The starting design is a nanobody (VHH) of 124 residues directed at a thioesterase domain-containing protein.

Target sequence: MRVAPYFIEEYVRWSDVDFAGIIFYGSYVRFFEIAETELFRACGLAYAQVFDRYDVFLPRKAVHSEFYSPARLDDRLRVATYVGRIGTTSLTLNFDVFRGTGQALTAAGWMVLVCVDRKQLRPRPLPAALIEALAPHTLSLEAARAQLGAALPAP

Starting binder sequence: QVQLVESGGGLVQPGGSLRLSCAASGFTSKIIEMAWFRQAPGKEREGVSWLIINVGSTTYVDSVKDRFTISRHNANNTVYLQMNMLKPEDTAIYYCAANVEADDDVDYLGDYYWGQGTQVTVSS

Folding the sequences together gives this model.
């Protein structure tokens, strides 16, 4: 089975930029949420189905982003998303962001989802079937970066 | 104190095979990923193969795909790299690396723990 990041494309919109025309850093969290949702959907895991099928919720524990170069109004962003870490009760989604057709990262980030029991809201182990469904897009950050040809800009 | 100890390196002729082992000990946190990296003389260290433990997902850099296989023994913290059809360009120091489940939910990128490396030399 070939594993790979899942891609979405988003244009930087008027509501995404500051007065200088550069993407506002908070906009990346919105792009990460979209990318996560579409990765889950591609795995047959639309959120309502996950909650109902496994009797769990997946609240966010942490979100992180780093910005390497600016994106501007009307830039096309390609967001690569993959499951980079799977713990007992949590998983980490990684997001690598590229502008246009280039391979230099313009931004990167991650989100931690914690699996909780739906009724008691206490951490519980990730369902094995959920982990299995995500497998096509589960690979380490280092492996994903190598496969993508991703390059961090020089400081 | 955590340790990753590589073994199985050596001198081999082109077309030959070697099996590297990496034994992990002293870890108090669950190991969730193990990987092999290599560094050839005068080059930067590069990733070779990655194993995500609880999924069983394996990934390879293109230059070793179909020649190298990463695997682990049942119920232990030992990972292997089976290297077949070795070429002179595979000559490098091979490093084992491990990543662990974070106790603190904030540190989810985690740095690799590294072994000391084992030399693999492929020459006529």
């Amino acid at each position: 089975m070939r594993v790979a990041p899942y891609f979405i494309e988003e244009y930087v919109r008027w509501s995404d930029v500051d007065f200088a025309g550069i993407i506002f850093y908070g906009s990346y969290v919105r792009f990460f949420e979209i990318a996560e949702t579409e990765l889950f959907r591609a795995c047959g895991l639309a959120y309502a189905q996950v909650f109902d099928r496994y009797d769990v919720f997946l609240p966010r524990k942490a979100v992180h982003s780093e910005f390497y170069s600016p994106a501007r109004l009307d830039d096309r962003l390609r967001v690569a998303t993959y499951v980079g870490r799977i713990g007992t009760t949590s998983l980490t989604l990684n997001f690598d962001v590229f502008r246009g057709t280039g391979q230099a990262l313009t931004a990167a980030g991650w989100m931690v989802l914690v699996c909780v029991d739906r009724k008691q809201l206490r951490p519980r182990p990730l369902p094995a079937a959920l982990i299995e469904a995500l497998a096509p897009h589960t690979l380490s950050l280092e492996a994903a970066r190598a496969q993508l040809g991703a390059a961090l800009p020089a400081p | 104190q955590v340790q990753l100890v590589e073994s199985g390196g050596g001198l081999v002729q082109p077309g030959g095979s070697l099996r590297l082992s990496c034994a992990a000990s002293g870890f108090t946190s669950k190991i969730i990923e193990m990987a092999w990296f290599r560094q050839a003389p005068g080059k930067e260290r590069e990733g070779v193969s990655w194993l995500i433990i609880n999924v069983g997902s394996t990934t390879y850099v293109d230059s070793v795909k179909d020649r190298f296989t990463i695997s682990r023994h049942n119920a232990n913290n030992t990972v292997y790299l089976q290297m077949n059809m070795l070429k002179p360009e595979d000559t490098a120091i091979y490093y084992c690396a491990a990543n662990v489940e974070a106790d603190d939910d904030v540190d989810y990128l985690g740095d690799y723990y590294w072994g000391q490396g084992t030399q693999v030399t492929v020459s006529s």

All structures and binding outcomes here are computed, and none has been checked by experiment. Numbering runs sequentially along each chain and follows no antibody scheme.

The binder's CDR1 rests I32 on target R85 and hydrogen-bonds to target S140 through E33. CDR2 covers the target stretch from I131 to A143, while its N54 and S57 bond to the backbone of target I86 and T138, respectively. CDR3 lies across target R85, the G87–T88 loop and the strand residues T92 and W110, and also reaches target E142.

## Round 1: V106F, Y108F and G110L

The CDR3 mutations V106F, Y108F and G110L leave predicted binding essentially unchanged. Binder F106 finds target K61, where valine only grazed target W110. F108 keeps target W110 and adds A62 and V112, but gives up T92 and the backbone hydrogen bond to R85. L110, like the glycine, hardly reaches target R85. Gains and losses may cancel, and the starting design remains the running best.

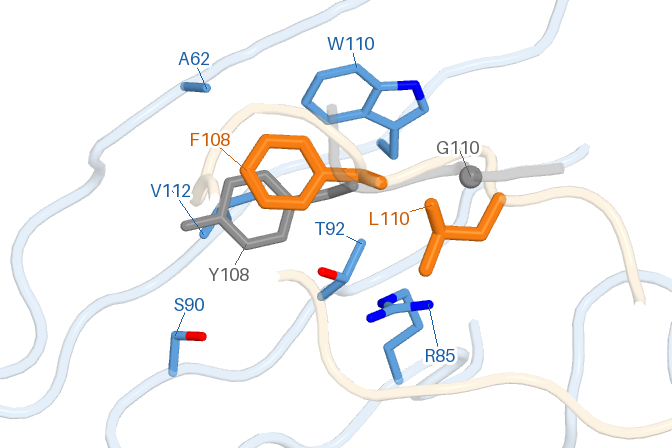
Y108F and G110L near target A62, R85, W110 and V112, with old side chains gray, new ones orange and target residues blue. These views use one predicted model apiece and draw its polar contacts as dashes; the text counts only contacts that most of the models share.

## Round 2: W50Y

With W50Y in CDR2, predicted binding is greatly reduced. The tryptophan lies against the target helix at E142 and A143, whereas the variant cannot be placed reliably. The smaller ring probably covers this helix less well than the indole, and W50 stays.

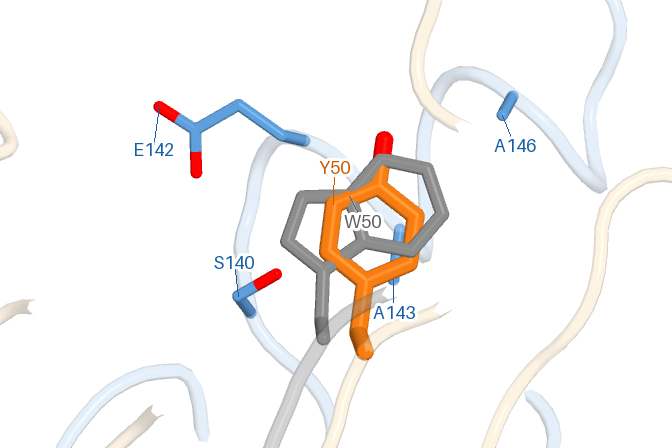
W50Y beside target S140, E142, A143 and A146.

## Round 3: N54F

The CDR2 variant N54F is predicted to bind more weakly. Binder N54 touches target I86 and hydrogen-bonds to its backbone, a bond that a phenyl ring cannot make. That loss is a plausible cause, although the variant has no dependable pose to confirm it. N54 is retained.

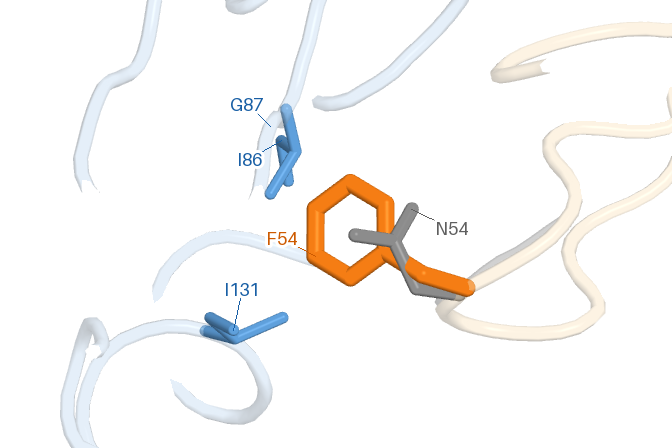
N54F laid onto the earlier design's pose, with target I86, G87 and I131.

## Round 4: S57E and Y112Q

The modelled interface deteriorates sharply with S57E in CDR2 and Y112Q in CDR3. In the running best, S57 bonds to the backbone of target T138 and Y112 leans on target E142. The variant's placement is uncertain. Glutamate lacks serine's hydroxyl donor and glutamine lacks the ring, so either could be responsible, and both are dropped.

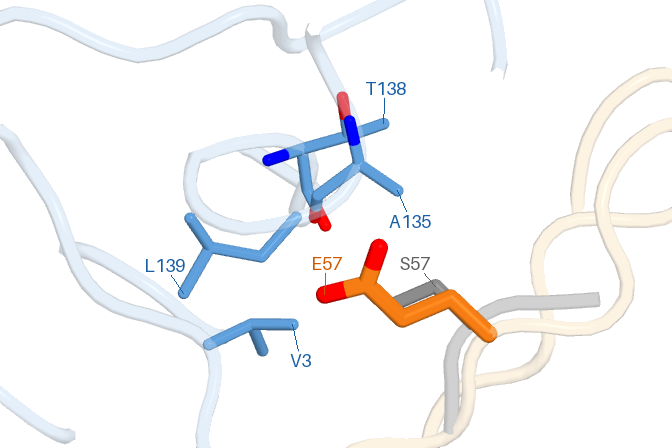
S57E superimposed on the earlier design's pose, near target V3, A135, T138 and L139.

## Round 5: S57T and V100P

Combining S57T in CDR2 with V100P in CDR3 greatly improves predicted binding. T57 preserves the bond to the target T138 backbone and adds contact with target V3 and A135. P100 keeps valine's backbone hydrogen bond to target R85 and may stiffen the loop in a suitable shape. Binder Y108 loses target T92. The share of each mutation is unresolved here, and both enter the running best.

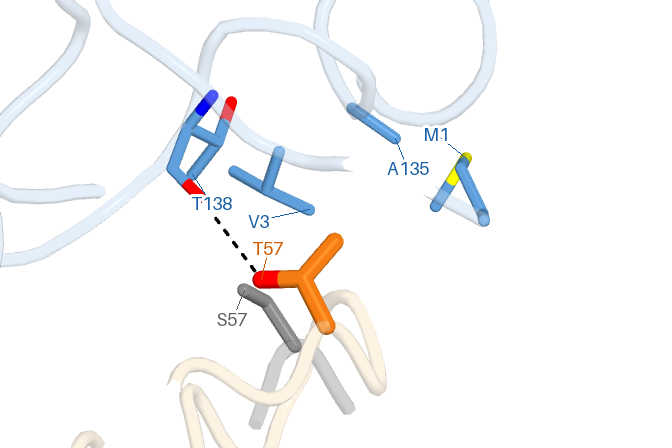
S57T among target M1, V3, A135 and T138.

## Round 6: E101Y

E101Y in CDR3 is expected to give a much weaker binder. The glutamate fits against the target's G87–T88 loop, hydrogen-bonding to both the backbone and side chain of T88. With tyrosine no reliable binding mode emerges, perhaps because a bulky neutral ring cannot reproduce the carboxylate's bonds. E101 stays.

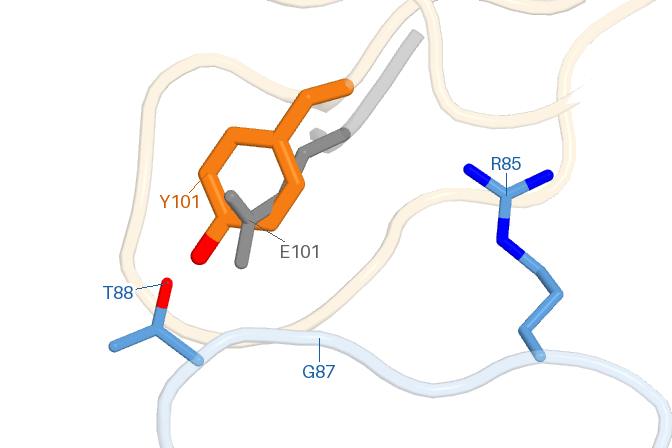
E101Y next to target R85, G87 and T88.

## Round 7: I32Y

The design carrying I32Y in CDR1 is predicted to bind more tightly and becomes the running best. Isoleucine touches only target R85, while tyrosine also reaches I86 and hydrogen-bonds to its backbone. Binder W50 gains target A146. These additions apparently outweigh the loss of binder N54's bond to target I86, K30's bond to target T88 and E101's contact with target G87.

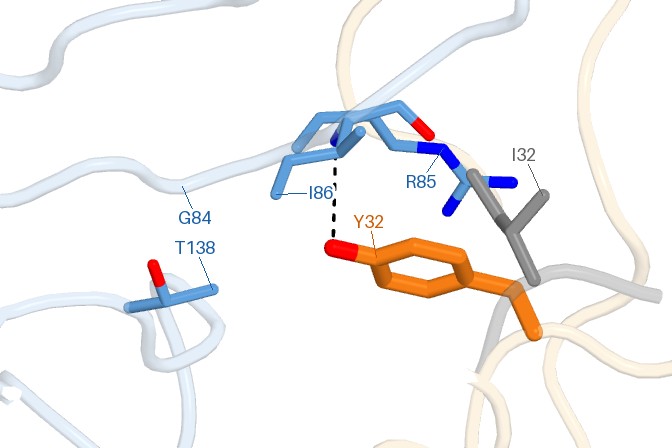
I32Y with target G84, R85, I86 and T138.

## Round 8: A102D, Y108P and G110Q

The modelled interface improves with A102D, Y108P and G110Q, all in CDR3. Where Y108 lay on target W110 and V112, P108 nestles among target T92, N94, W110 and L141. Binder Q110 rests on target R85, which glycine scarcely reached, while position 102 stays at that arginine's fringe. Elsewhere, binder V55 meets target T138, T58 pairs backbones with target M1, and D103 bonds to target T88. All three mutations are carried forward, with none isolated as the cause.

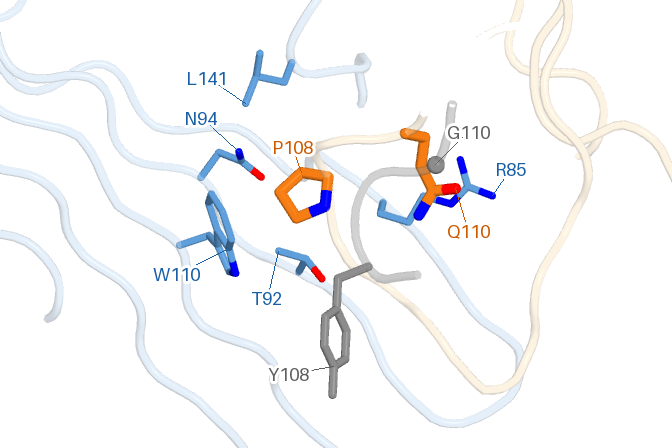
Y108P and G110Q, with the old binder laid onto the new pose, near target R85, T92, N94, W110 and L141.

## Round 9: Y32R and P108L

Predicted binding is strongly reduced by Y32R in CDR1 together with P108L in CDR3. The variant has no trustworthy pose. Arginine would bring positive charge to where Y32 lies on target R85, and leucine may not fit proline's site by target T92 and W110. Either could explain the result, and neither is kept.

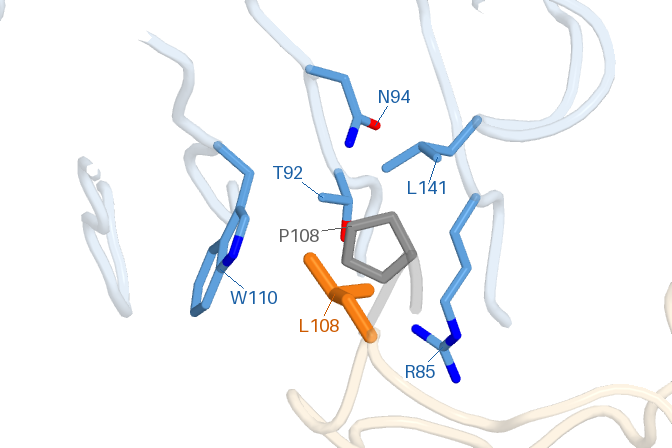
P108L amid target R85, T92, N94, W110 and L141.

## Round 10: G56D and T59N

The CDR2 pair G56D and T59N is expected to make a weaker binder. G56 brushes target M1, but D56 holds no lasting contact. N59 keeps threonine's contact with target A143, adds V3 and hydrogen-bonds to Q147. However, binder V55 leaves target A135 and P108 leaves target L141, so the local gains may cost hydrophobic contact elsewhere. The running best stands.

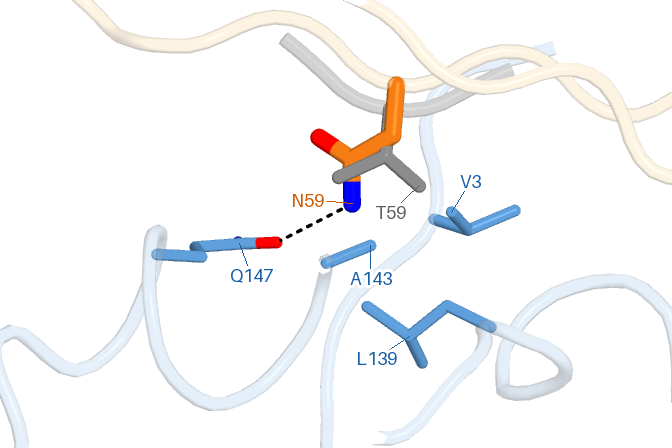
T59N near target V3, L139, A143 and Q147.

## Round 11: T57S

Restoring the CDR2 serine with T57S improves predicted binding, and the mutation is adopted. S57 retains target V3 and the bond to the T138 backbone while shedding threonine's contacts with target M1 and A135. The contacts alone do not explain the gain. The result suggests that V100P drove round 5, although the surrounding design has since changed.

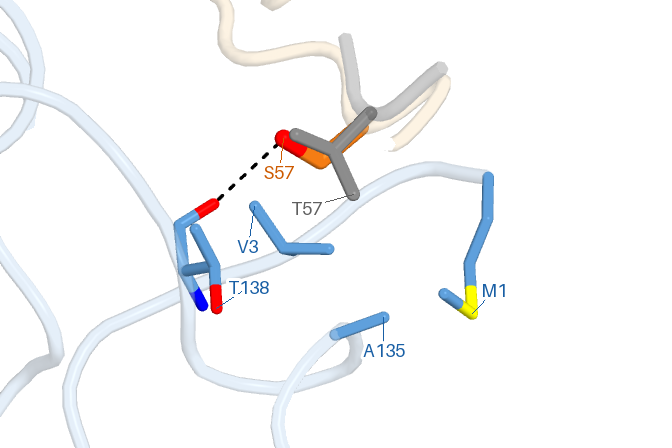
T57S beside target M1, V3, A135 and T138.

## Round 12: Y32W and N99T

With Y32W in CDR1 and N99T in CDR3, the design is predicted to bind far more weakly. W32 keeps target R85 and I86 and adds T138, but lacks tyrosine's bond to the I86 backbone. T99 loses asparagine's hydrogen bond to target R85. Binder F37 and I52 also part from target E142 and T138, respectively, and T58 loses its backbone pairing with target V3. Extra ring surface seems a poor exchange for these interactions, and both mutations are discarded.

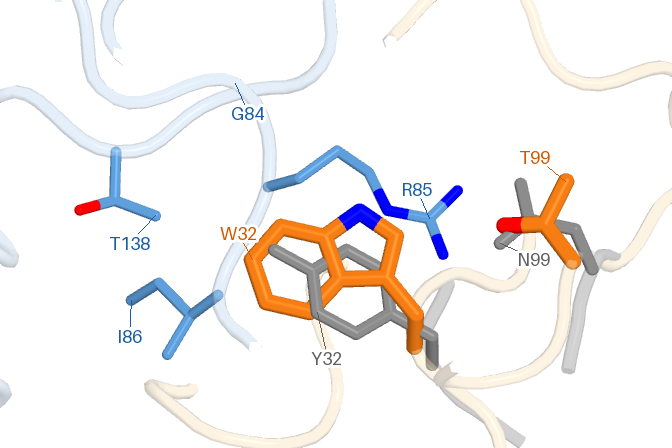
Y32W and N99T with target G84, R85, I86 and T138.

## Round 13: G56R and S57V

G56R and S57V in CDR2 make the modelled interface deteriorate severely. G56 pairs its backbone with target M1, whereas R56 finds no stable partner. V57 still touches target V3 but has no hydroxyl for the T138 backbone. Binder V55 comes away from target A135 and T138, and F37 from target E142. This turn may need a glycine, a hydroxyl or both, and it is left as it was.

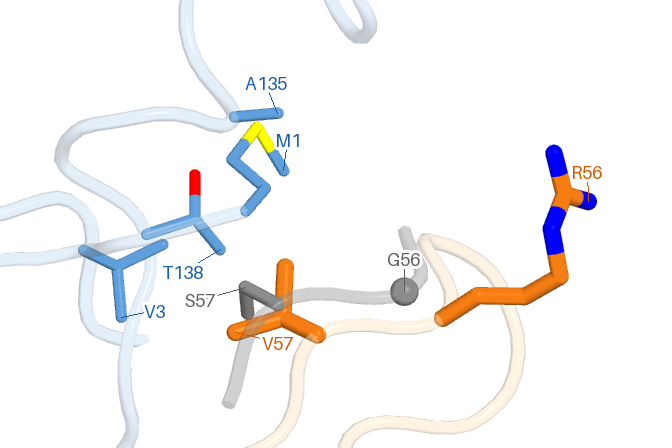
S57V and G56R near target M1, V3, A135 and T138.

## Round 14: T59Q and Y112E

T59Q in CDR2 with Y112E in CDR3 greatly reduces predicted binding, so neither is retained. Binder T59 sits against target L139, A143 and Q147, and Y112 against target E142, but the variant cannot be positioned with confidence. Repulsion between the new glutamate and target E142 is possible. Loss of the Y112 ring would fit both this result and round 4, though neither isolates it.

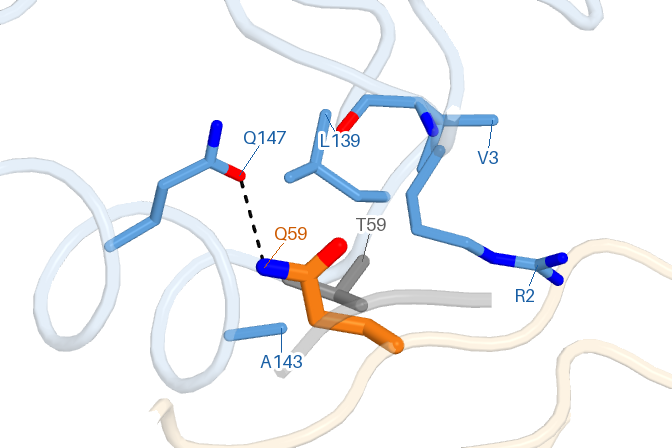
T59Q among target R2, V3, L139, A143 and Q147.

## Round 15: Y32F

On its own, Y32F in CDR1 is expected to yield a much weaker binder. F32 touches target G84 and T138 as well as R85 and I86, but cannot bond to the I86 backbone. Binder E101 gains target I86 and V106 gains target K61, while F37 loses target E142 and T58 loses bonds to target M1 and V3. Only the hydroxyl is removed, so its bond probably helps align the wider interface. Y32 stays.

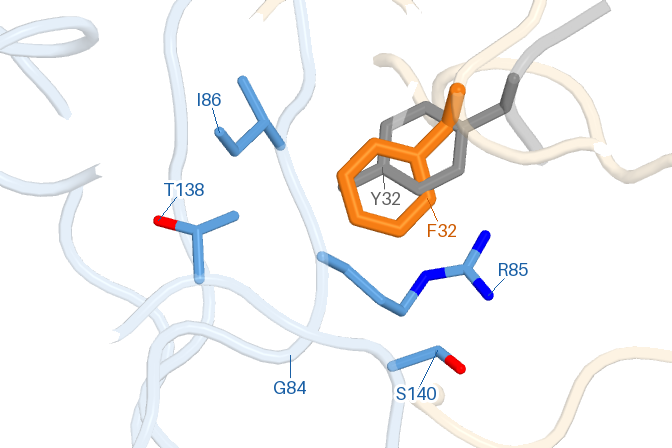
Y32F beside target G84, R85, I86, T138 and S140.

## Round 16: V55G, V106T and Q110G

Predicted binding is reduced when V55G in CDR2 joins V106T and Q110G in CDR3. G55 gives up target A135 and T138, and binder G110 only skims target R85. V106 lies on target R85, S90 and V112 and bonds through its backbone to target T92, but T106 holds none of these. Binder Y32 also disengages from target R85 and I86. New contacts from binder D102 and D103 to the target's G87–T88 loop apparently do not compensate, and the running best is kept.

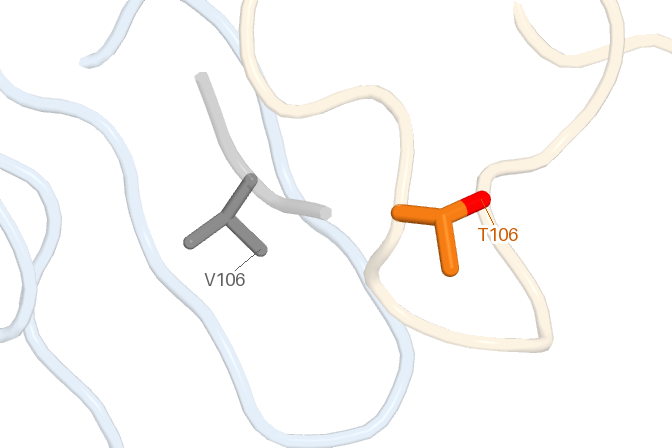
V106T, with the old binder laid onto the new pose and no target residue close enough to draw.

## Round 17: Y32F, I52D and V106I

The variant with Y32F, I52D and V106I, one in each CDR, is predicted to bind much more weakly and is set aside. It settles into no convincing pose. Y32F was already costly alone, and D52 would put a charge where isoleucine meets target T138 and L139. Any effect of the larger I106 near target S90 and V112 cannot be separated.

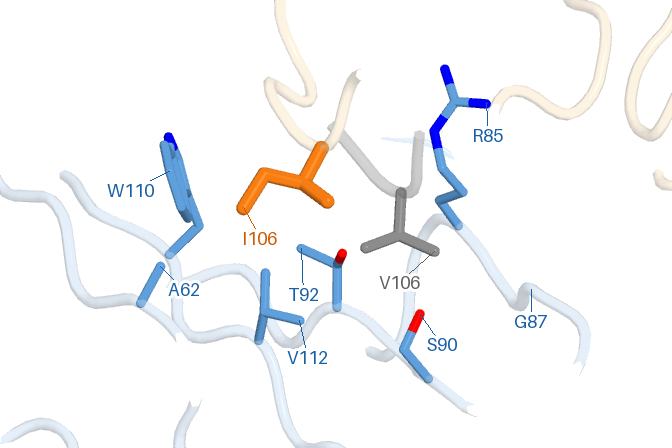
V106I near target R85, S90, T92, W110 and V112.

## Round 18: W50I and Q110Y

With W50I in CDR2 and Q110Y in CDR3, the modelled interface deteriorates greatly, and neither is adopted. Binder W50 spans target E142, A143 and A146, and Q110 lies on target R85, but the variant's contacts cannot be read reliably. Loss of the indole is a likely contributor given round 2, while the role of Q110Y remains open.

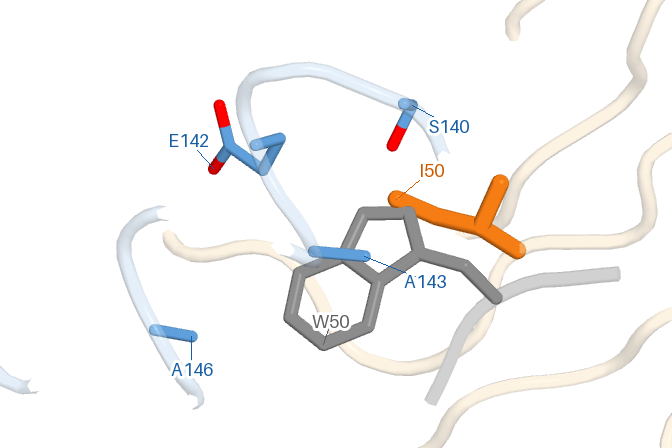
W50I beside target S140, E142, A143 and A146.

## The overall best design

The best design is that of round 11, which differs from the start by I32Y, V100P, A102D, Y108P and G110Q. It is predicted to bind far more tightly than the starting design, and its interface is modelled with confidence.

Final binder sequence: QVQLVESGGGLVQPGGSLRLSCAASGFTSKIYEMAWFRQAPGKEREGVSWLIINVGSTTYVDSVKDRFTISRHNANNTVYLQMNMLKPEDTAIYYCAANPEDDDDVDPLQDYYWGQGTQVTVSS

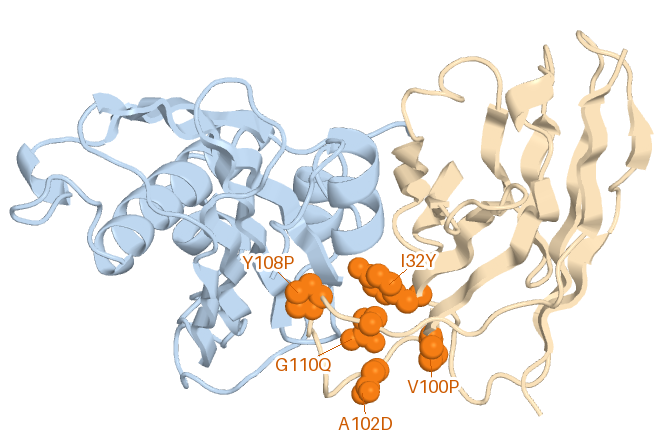
The whole final complex, with the target pale blue, the binder pale orange and side chains that differ from the start as orange spheres.

## What this target wants from a binder

The predictions favor hydrogen bonds to the target's exposed backbone. The clearest case is binder Y32, whose ring lies on target R85 and I86 while its hydroxyl bonds to the I86 backbone. Binder S57 supplies a small hydroxyl for the target T138 backbone, and G56 and T58 pair with the target's N-terminal backbone.

Target R85 is a hub, surrounded also by binder N99, P100, V106 and Q110. The favored CDR3 has prolines at 100 and 108, the latter against target T92, N94, W110 and L141, although both arrived with other mutations. It also retains the acidic E101 and D103 by the target T88 loop.

Along target A135 to Q147, the predictions favor a broad indole at binder position 50, aliphatic I52 and V55, compact T59 and aromatic Y112. Of these, only W50 is tested alone.

The predictions argue against removing the hydroxyl at binder position 32, shrinking W50, or placing aromatic rings at 54 or 101. Less directly, they disfavor charged residues at 52, 56 and 57. Additional surface contact does not appear to repay the loss of a well-placed hydrogen bond.